# Designing a minibinder for an RloB domain-containing protein from Bacteroidales

Target sequence: IENCKREYVVTKNDKTFLMFDLDVDGMLEHLQSIPDAVLLVSNPCIELWYLLHFEECHAELTQNTCIKKLKRHLERYTKGTLVLNEKQLLSDKTSEATARAKVLEIYNNPSTTVYKMTDLLESL

Starting minibinder: MSKKIRFIKIQISLSDDGDEVEPVVEEVDDEEEIEELVKSSSSDKPRITIYFGSSEDDDEDVESILSQYSLLIDKIRRALKKLASSQ

Predicted structure:
């Protein structure tokens, strides 16, 4: 019954990511069960990933606090928009953001796993 | 009581010519649907698919998602262009 043909393992050409902010009980456990998807989860929000490009973050914080801290580095940052000069300021700091994210306990506040996608893209 | 989560699916792939391809975008209303979409997904060419989740009833539309995550989307496009040039 469990005798499936392993020589028919098909490598997908798709790389699938699920990106969301962690604010719903039970959602993480459900989405973790999807076998071919990589979770890009930020607690409290995606702005934590941007913040880690400029500084460490170890203390629990809210989304509003995270955005305020980010604005110290990206003074004109607005939620829902990342303009060209902001992208340029972030673009060469990915390795620093990755290192800072990897020392945070996964899924806790604060944490982000967005580095899983950037690491994969760099390996192509 | 329970929050409704909405996902916007964005697929980024190679063109036959290696040019930038307009992302394929669709809304996904149900997280259970995502598991089936991932399991049934198949592509003859390298493709990157991102499901962007929204945890609240706000006005996040495709334009907002593309703008908010534009750095990551740009990195994806560059990676796919490199793959296209190696074919």
């Amino acid at each position: 019954i469990e005798n499936c043909k392993r020589e028919y393992v098909v490598t997908k050409n798709d790389k699938t990511f699920l990106m969301f902010d962690l604010d719903v009980d039970g959602m993480l456990e459900h989405l973790q069960s999807i076998p071919d998807a990589v979770l890009l989860v930020s607690n409290p929000c995606i702005e934590l990933w941007y913040l880690l490009h400029f500084e460490e973050c170890h203390a629990e914080l809210t989304q509003n606090t995270c955005i305020k801290k980010l604005k110290r580095h990206l003074e004109r940052y607005t939620k829902g928009t990342l303009v060209l000069n902001e992208k340029q300021l972030l673009s060469d700091k990915t390795s620093e953001a990755t290192a800072r994210a990897k020392v945070l306990e996964i899924y806790n506040n604060p944490s982000t796993t967005v580095y899983k996608m950037t690491d994969l893209l760099e390996s192509l | 009581m329970s929050k409704k989560i909405r996902f916007i699916k964005i697929q980024i792939s190679l063109s036959d010519d290696g040019d930038e391809v307009e992302p394929v975008v669709e809304e996904v209303d149900d997280e259970e649907e995502i598991e089936e979409l991932v399991k049934s997904s198949s592509s003859d060419k390298p493709r990157i698919t991102i499901y962007f989740g929204s945890s609240e009833d706000d006005d996040e539309d495709v334009e907002s998602i593309l703008s908010q995550y534009s750095l990551l989307i740009d990195k994806i496009r560059r990676a796919l262009k490199k793959l296209a040039s190696s074919q």

All structures and binding outcomes here are computed predictions, with no affinity measurements behind them.

## The paired strands and their surroundings

Round 1. Think of G53L with L83V as neutral for predicted binding, so the starting design remains the reference, the best design so far. Binder G53, in strand 3, forms a backbone hydrogen bond with target M19. Leucine keeps it and adds packing against target F20 and M27, while V83 in helix 2 settles against target L124. Binder L72 loses target M19, which may offset these additions.

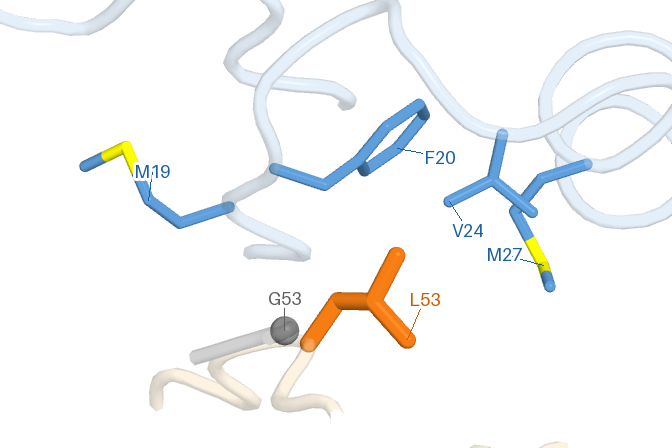
G53L beside target M19, F20, V24 and M27, with the old side chain gray, the new one orange and target residues blue. These views use one predicted model apiece and draw its polar contacts as dashes; a bond that most other predictions lack is treated as absent in the text.

Round 2. With K45E and Y51D, modelled binding moves sharply downward. Binder loop position 45 only grazes the target either way. In strand 3, Y51 lies across target T16 and L18; aspartate keeps the backbone bonds to target F17 and M19 but loses T16. A short, charged side chain is probably a poor cover for this surface.

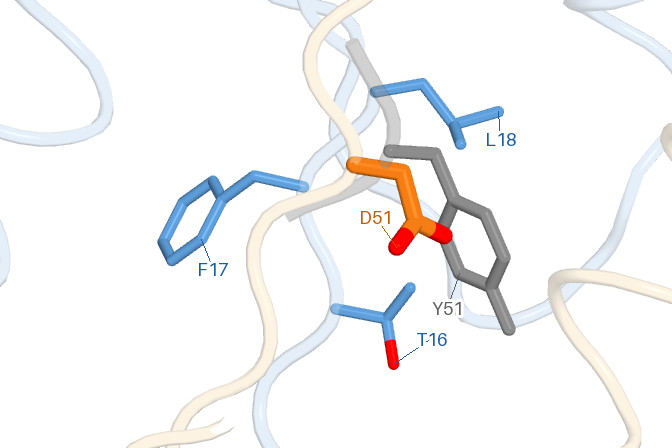
Y51D with target T16, F17 and L18.

Round 3. D44Q with Y69F is expected to leave binding as is. Binder loop residue 44 bonds to target N13 through its backbone, which glutamine also supplies. In helix 2, F69 packs against target M19 and I46 just as tyrosine does, suggesting that the hydroxyl is dispensable.

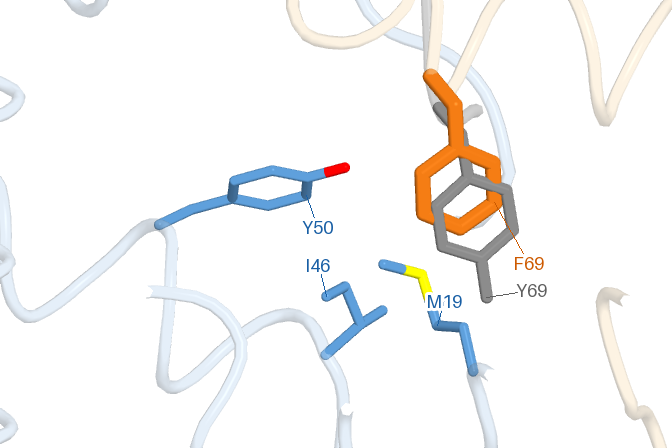
Y69F with target M19, I46 and Y50.

Round 4. In the E32K and R47H variant, predicted recognition of the target is poorer than in the reference. Binder position 32, in helix 1, gives up only a glancing contact with target H30. In strand 3, R47 makes a salt bridge with target D14 and backbone bonds with N13 and K15. Histidine, shorter and mostly uncharged, retains only packing on D14, a plausible source of the loss.

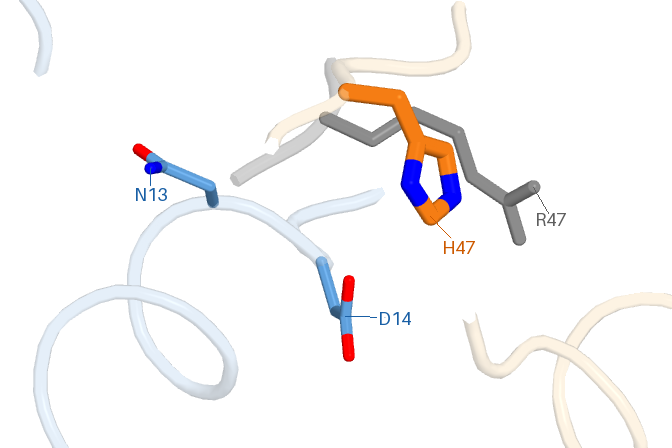
R47H with target N13 and D14.

## The flanking helices and the strand between them

Round 5. The I12L and L72H variant, assessed against the target, shows a predicted gain in affinity and becomes the reference. Binder position 12, in strand 1, has no stable target contact with either residue. In helix 2, L72 packs against target M19, V114 and M117, whereas histidine keeps only M117. Nearby, binder S70 gains a hydrogen bond to target K87, and L71 reaches target Y50. The helix may sit more favorably, but bonds are also lost elsewhere, and the contacts do not clearly explain the gain.

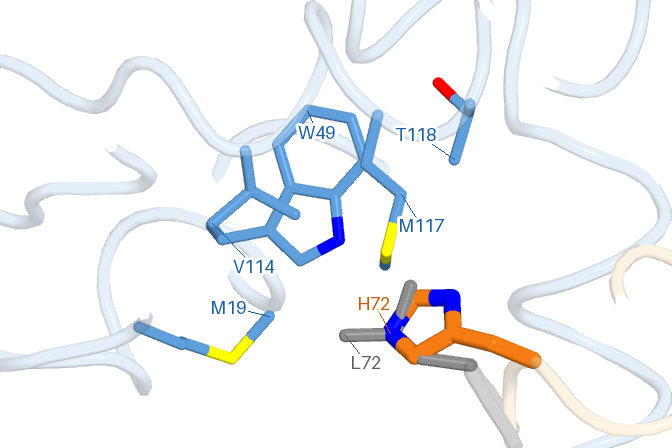
L72H with target M19, W49, V114, M117 and T118.

Round 6. In the E31S and V38P variant, the modelled interaction is greatly weakened. Both positions lie in binder helix 1. E31 rests on target M27, while the shorter serine only brushes H30. V38 packs against target T16 and I34, and proline loses both. Lacking a backbone amide hydrogen, proline may also distort the helix.

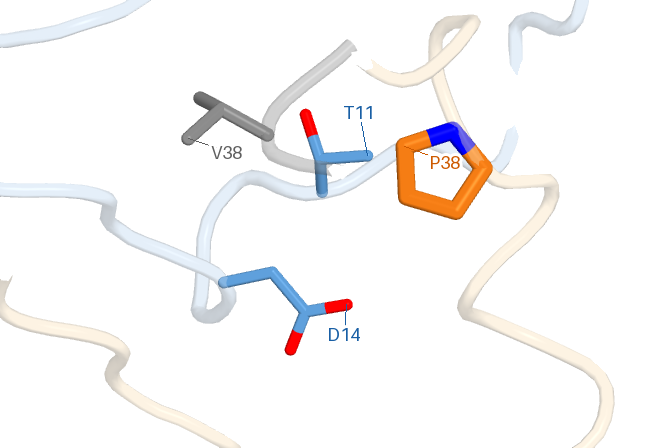
V38P near target T11 and D14, with the old binder superimposed on the new pose.

Round 7. Think of H72R with K82R as a downgrade to predicted binding. In binder helix 2, R72 leaves target M117 and merely skims S91. R82 keeps lysine's contacts with target L124 and adds a hydrogen bond to the backbone of L121. Leucine and histidine at 72 both reach target M117, so its loss is a reasonable suspect, as is the broken bond between binder S70 and target K87.

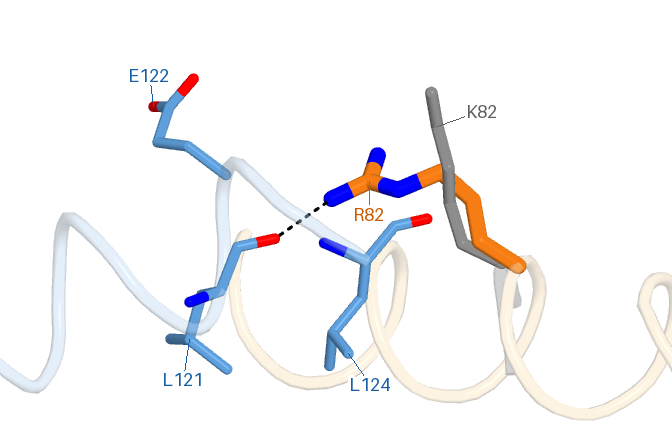
K82R with target L121, E122 and L124.

Round 8. Per the model, binding after E32K and Y51L moves downward. Binder K32 again has no lasting target contact. L51 preserves the strand pairing and the packing on target L18, but loses T16. Hydrophobicity alone seems not to replace the broad tyrosine ring, though E32K may contribute.

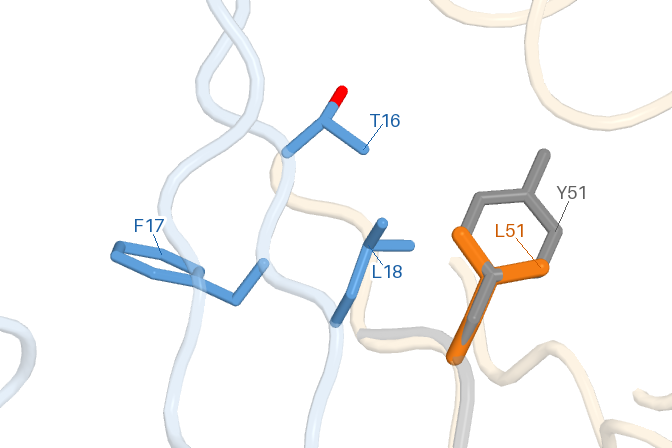
Y51L with target T16, F17 and L18.

Round 9. K3P with I50K is expected to weaken binding severely, and the variant cannot be placed reliably on the target. In the reference, binder loop residue K3 only grazes target V24, while I50 in strand 3 packs against target F17 and M117. Burying a charge among these nonpolar side chains would be costly, but without a trustworthy structure that remains an inference.

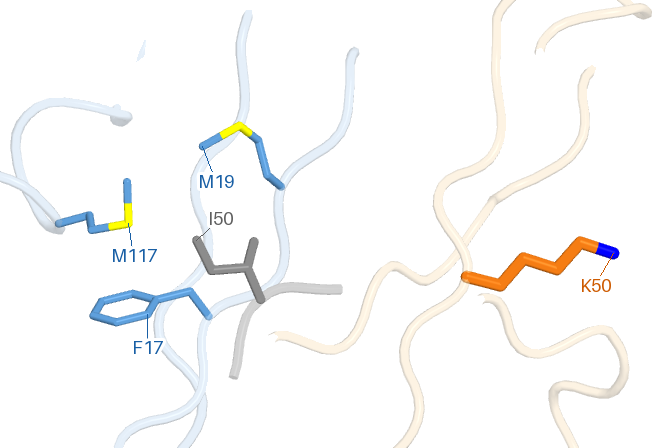
I50K near target F17, M19 and M117, with the variant superimposed on the earlier design's pose.

Round 10. In the V38Y and K75Y variant, predicted recognition is far poorer than in the reference. Binder Y38 trades valine's packing on target T16 and I34 for packing on P35 and a hydrogen bond to its backbone. In helix 2, K75 lies against target L121 and forms a salt bridge with E122; tyrosine instead contacts target T94 and T118. Two bulky rings may force the helices into a less favorable fit.

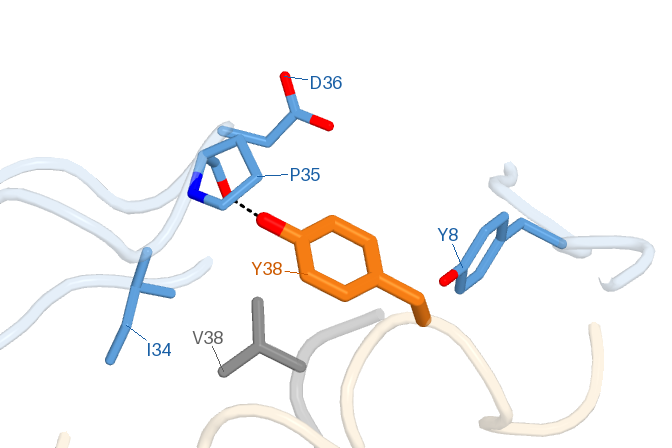
V38Y near target Y8, I34, P35 and D36, with the old binder superimposed on the new pose.

## The loops and the edges of the interface

Round 11. The D44T and K45Y variant shows essentially no change in computed affinity. The old binder loop residues make only fleeting contact with target V10 and N13, and both replacements just brush N13. Side chains this loosely engaged appear free to vary.

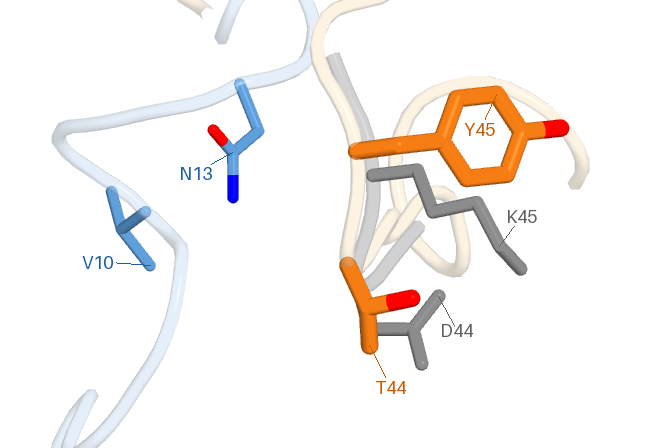
D44T and K45Y with target V10 and N13.

Round 12. In the Y51M and L83R variant, the predicted interaction is weakened. Binder M51 holds target L18 but loses T16, as aspartate and leucine do. Near the end of helix 2, L83 packs against target N13, K15 and L124. Arginine exchanges this for hydrogen bonds to N13 and the backbone of K12, which may be too exposed to water to repay the lost packing.

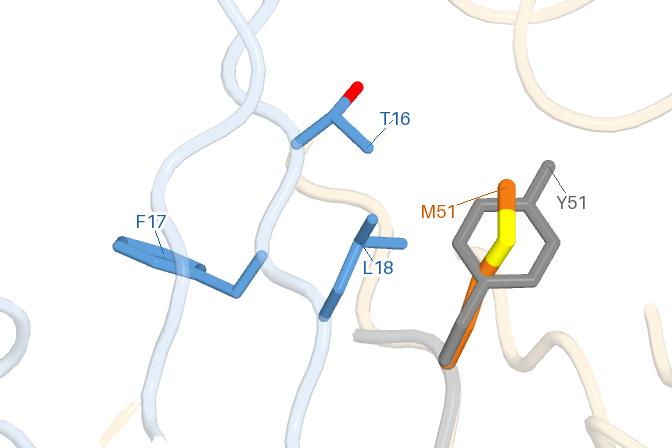
Y51M with target T16, F17 and L18.

Round 13. Think of I5M with S42R as an upgrade to predicted binding; this variant becomes the reference. In binder strand 1, I5 packs against target M27, and the longer, flexible methionine also reaches F20 and V24. In the loop after helix 1, S42 hardly meets the target, whereas arginine forms a salt bridge with target E7 and lies against V10. Each change suits the surface opposite it, and either or both could account for the gain.

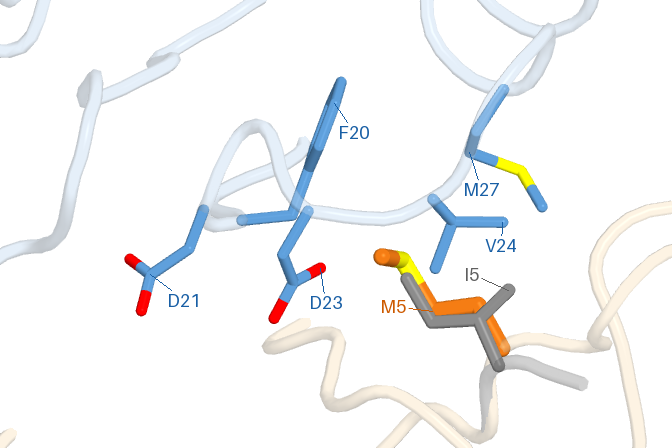
I5M with target F20, D21, D23, V24 and M27.

Round 14. Per the model, binding after R42H and Q68M moves downward. Binder H42 loses arginine's contacts with target E7 and V10. In helix 2, Q68 only skims target Y50 and G80, while methionine packs against M19, I46 and Y50. The decline despite this packing suggests that R42 matters, although the two changes are not tested separately.

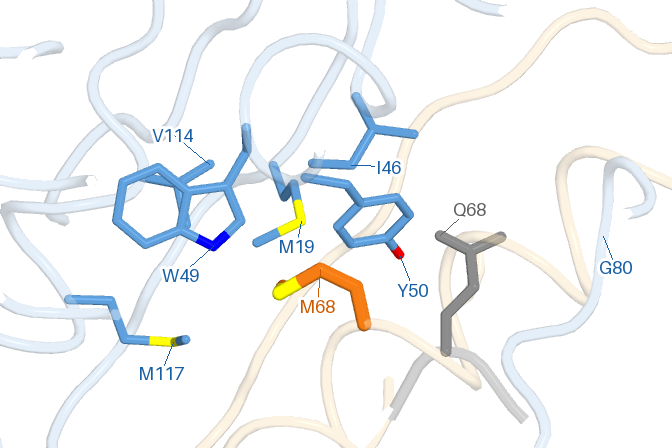
Q68M with target M19, I46, W49, Y50, G80, V114 and M117.

Round 15. F7Y with E60D is expected to leave binding about as it is. In binder strand 1, F7 grazes target L31, while tyrosine packs against F20. Binder M5 meanwhile loses target F20 and M27, so the neighbors may simply trade contacts. Loop position 60 stays peripheral, shifting from target G80 to K79.

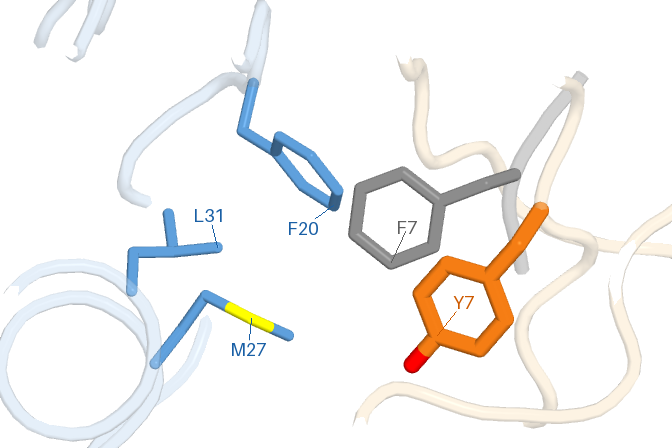
F7Y with target F20, M27 and L31.

Round 16. In the S70W and A79M variant, predicted recognition roughly equals that of the reference. In binder helix 2, tryptophan gives up serine's hydrogen bond to target K87. Methionine extends alanine's contact with target L121 to F17, M117 and L124. The added packing may be cancelled by the lost bond and by binder M5 leaving target F20 and V24.

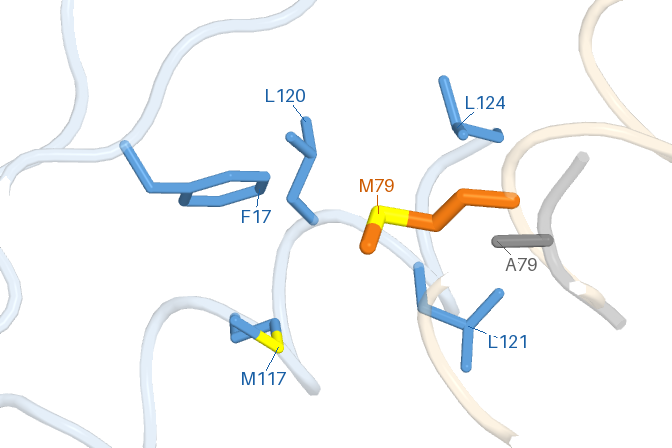
A79M with target F17, M117, L120, L121 and L124.

## The whole interface

The best design by prediction comes from round 13 and carries I5M, I12L, S42R and L72H. Its interface is modelled with confidence.

Final sequence: MSKKMRFIKIQLSLSDDGDEVEPVVEEVDDEEEIEELVKSSRSDKPRITIYFGSSEDDDEDVESILSQYSLHIDKIRRALKKLASSQ

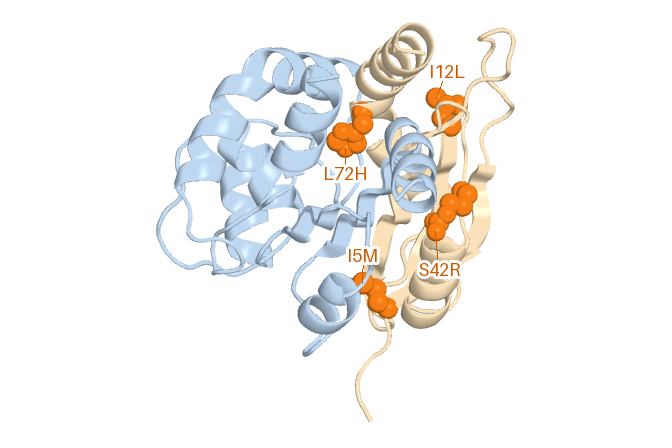
The final complex, with the target pale blue, the binder pale orange and side chains that differ from the start as orange spheres.

The predictions favor a binder whose strand 3, from R47 to G53, pairs backbone to backbone with target N13 through M19. Along it they favor arginine at 47 for target D14, a nonpolar residue at 50 for target F17 and M117, and tyrosine at 51 across target T16 and L18.

Around that strand, the favored binder has methionine at 5 against target F20, V24 and M27, compact valine at 38 against target I34, and arginine at 42 beside target E7. Helix 2 places histidine at 72 on target M117, lysine at 75 near target E122, and leucine at 83 on target L124. Binder loop positions 44, 45 and 60 appear tolerant.

Since every round pairs two changes, the cautions are inferences too. The predictions disfavor charge at binder position 50, loss of the ring at 51, proline or tyrosine at 38, arginine at 72, and histidine in place of arginine at 42 or 47.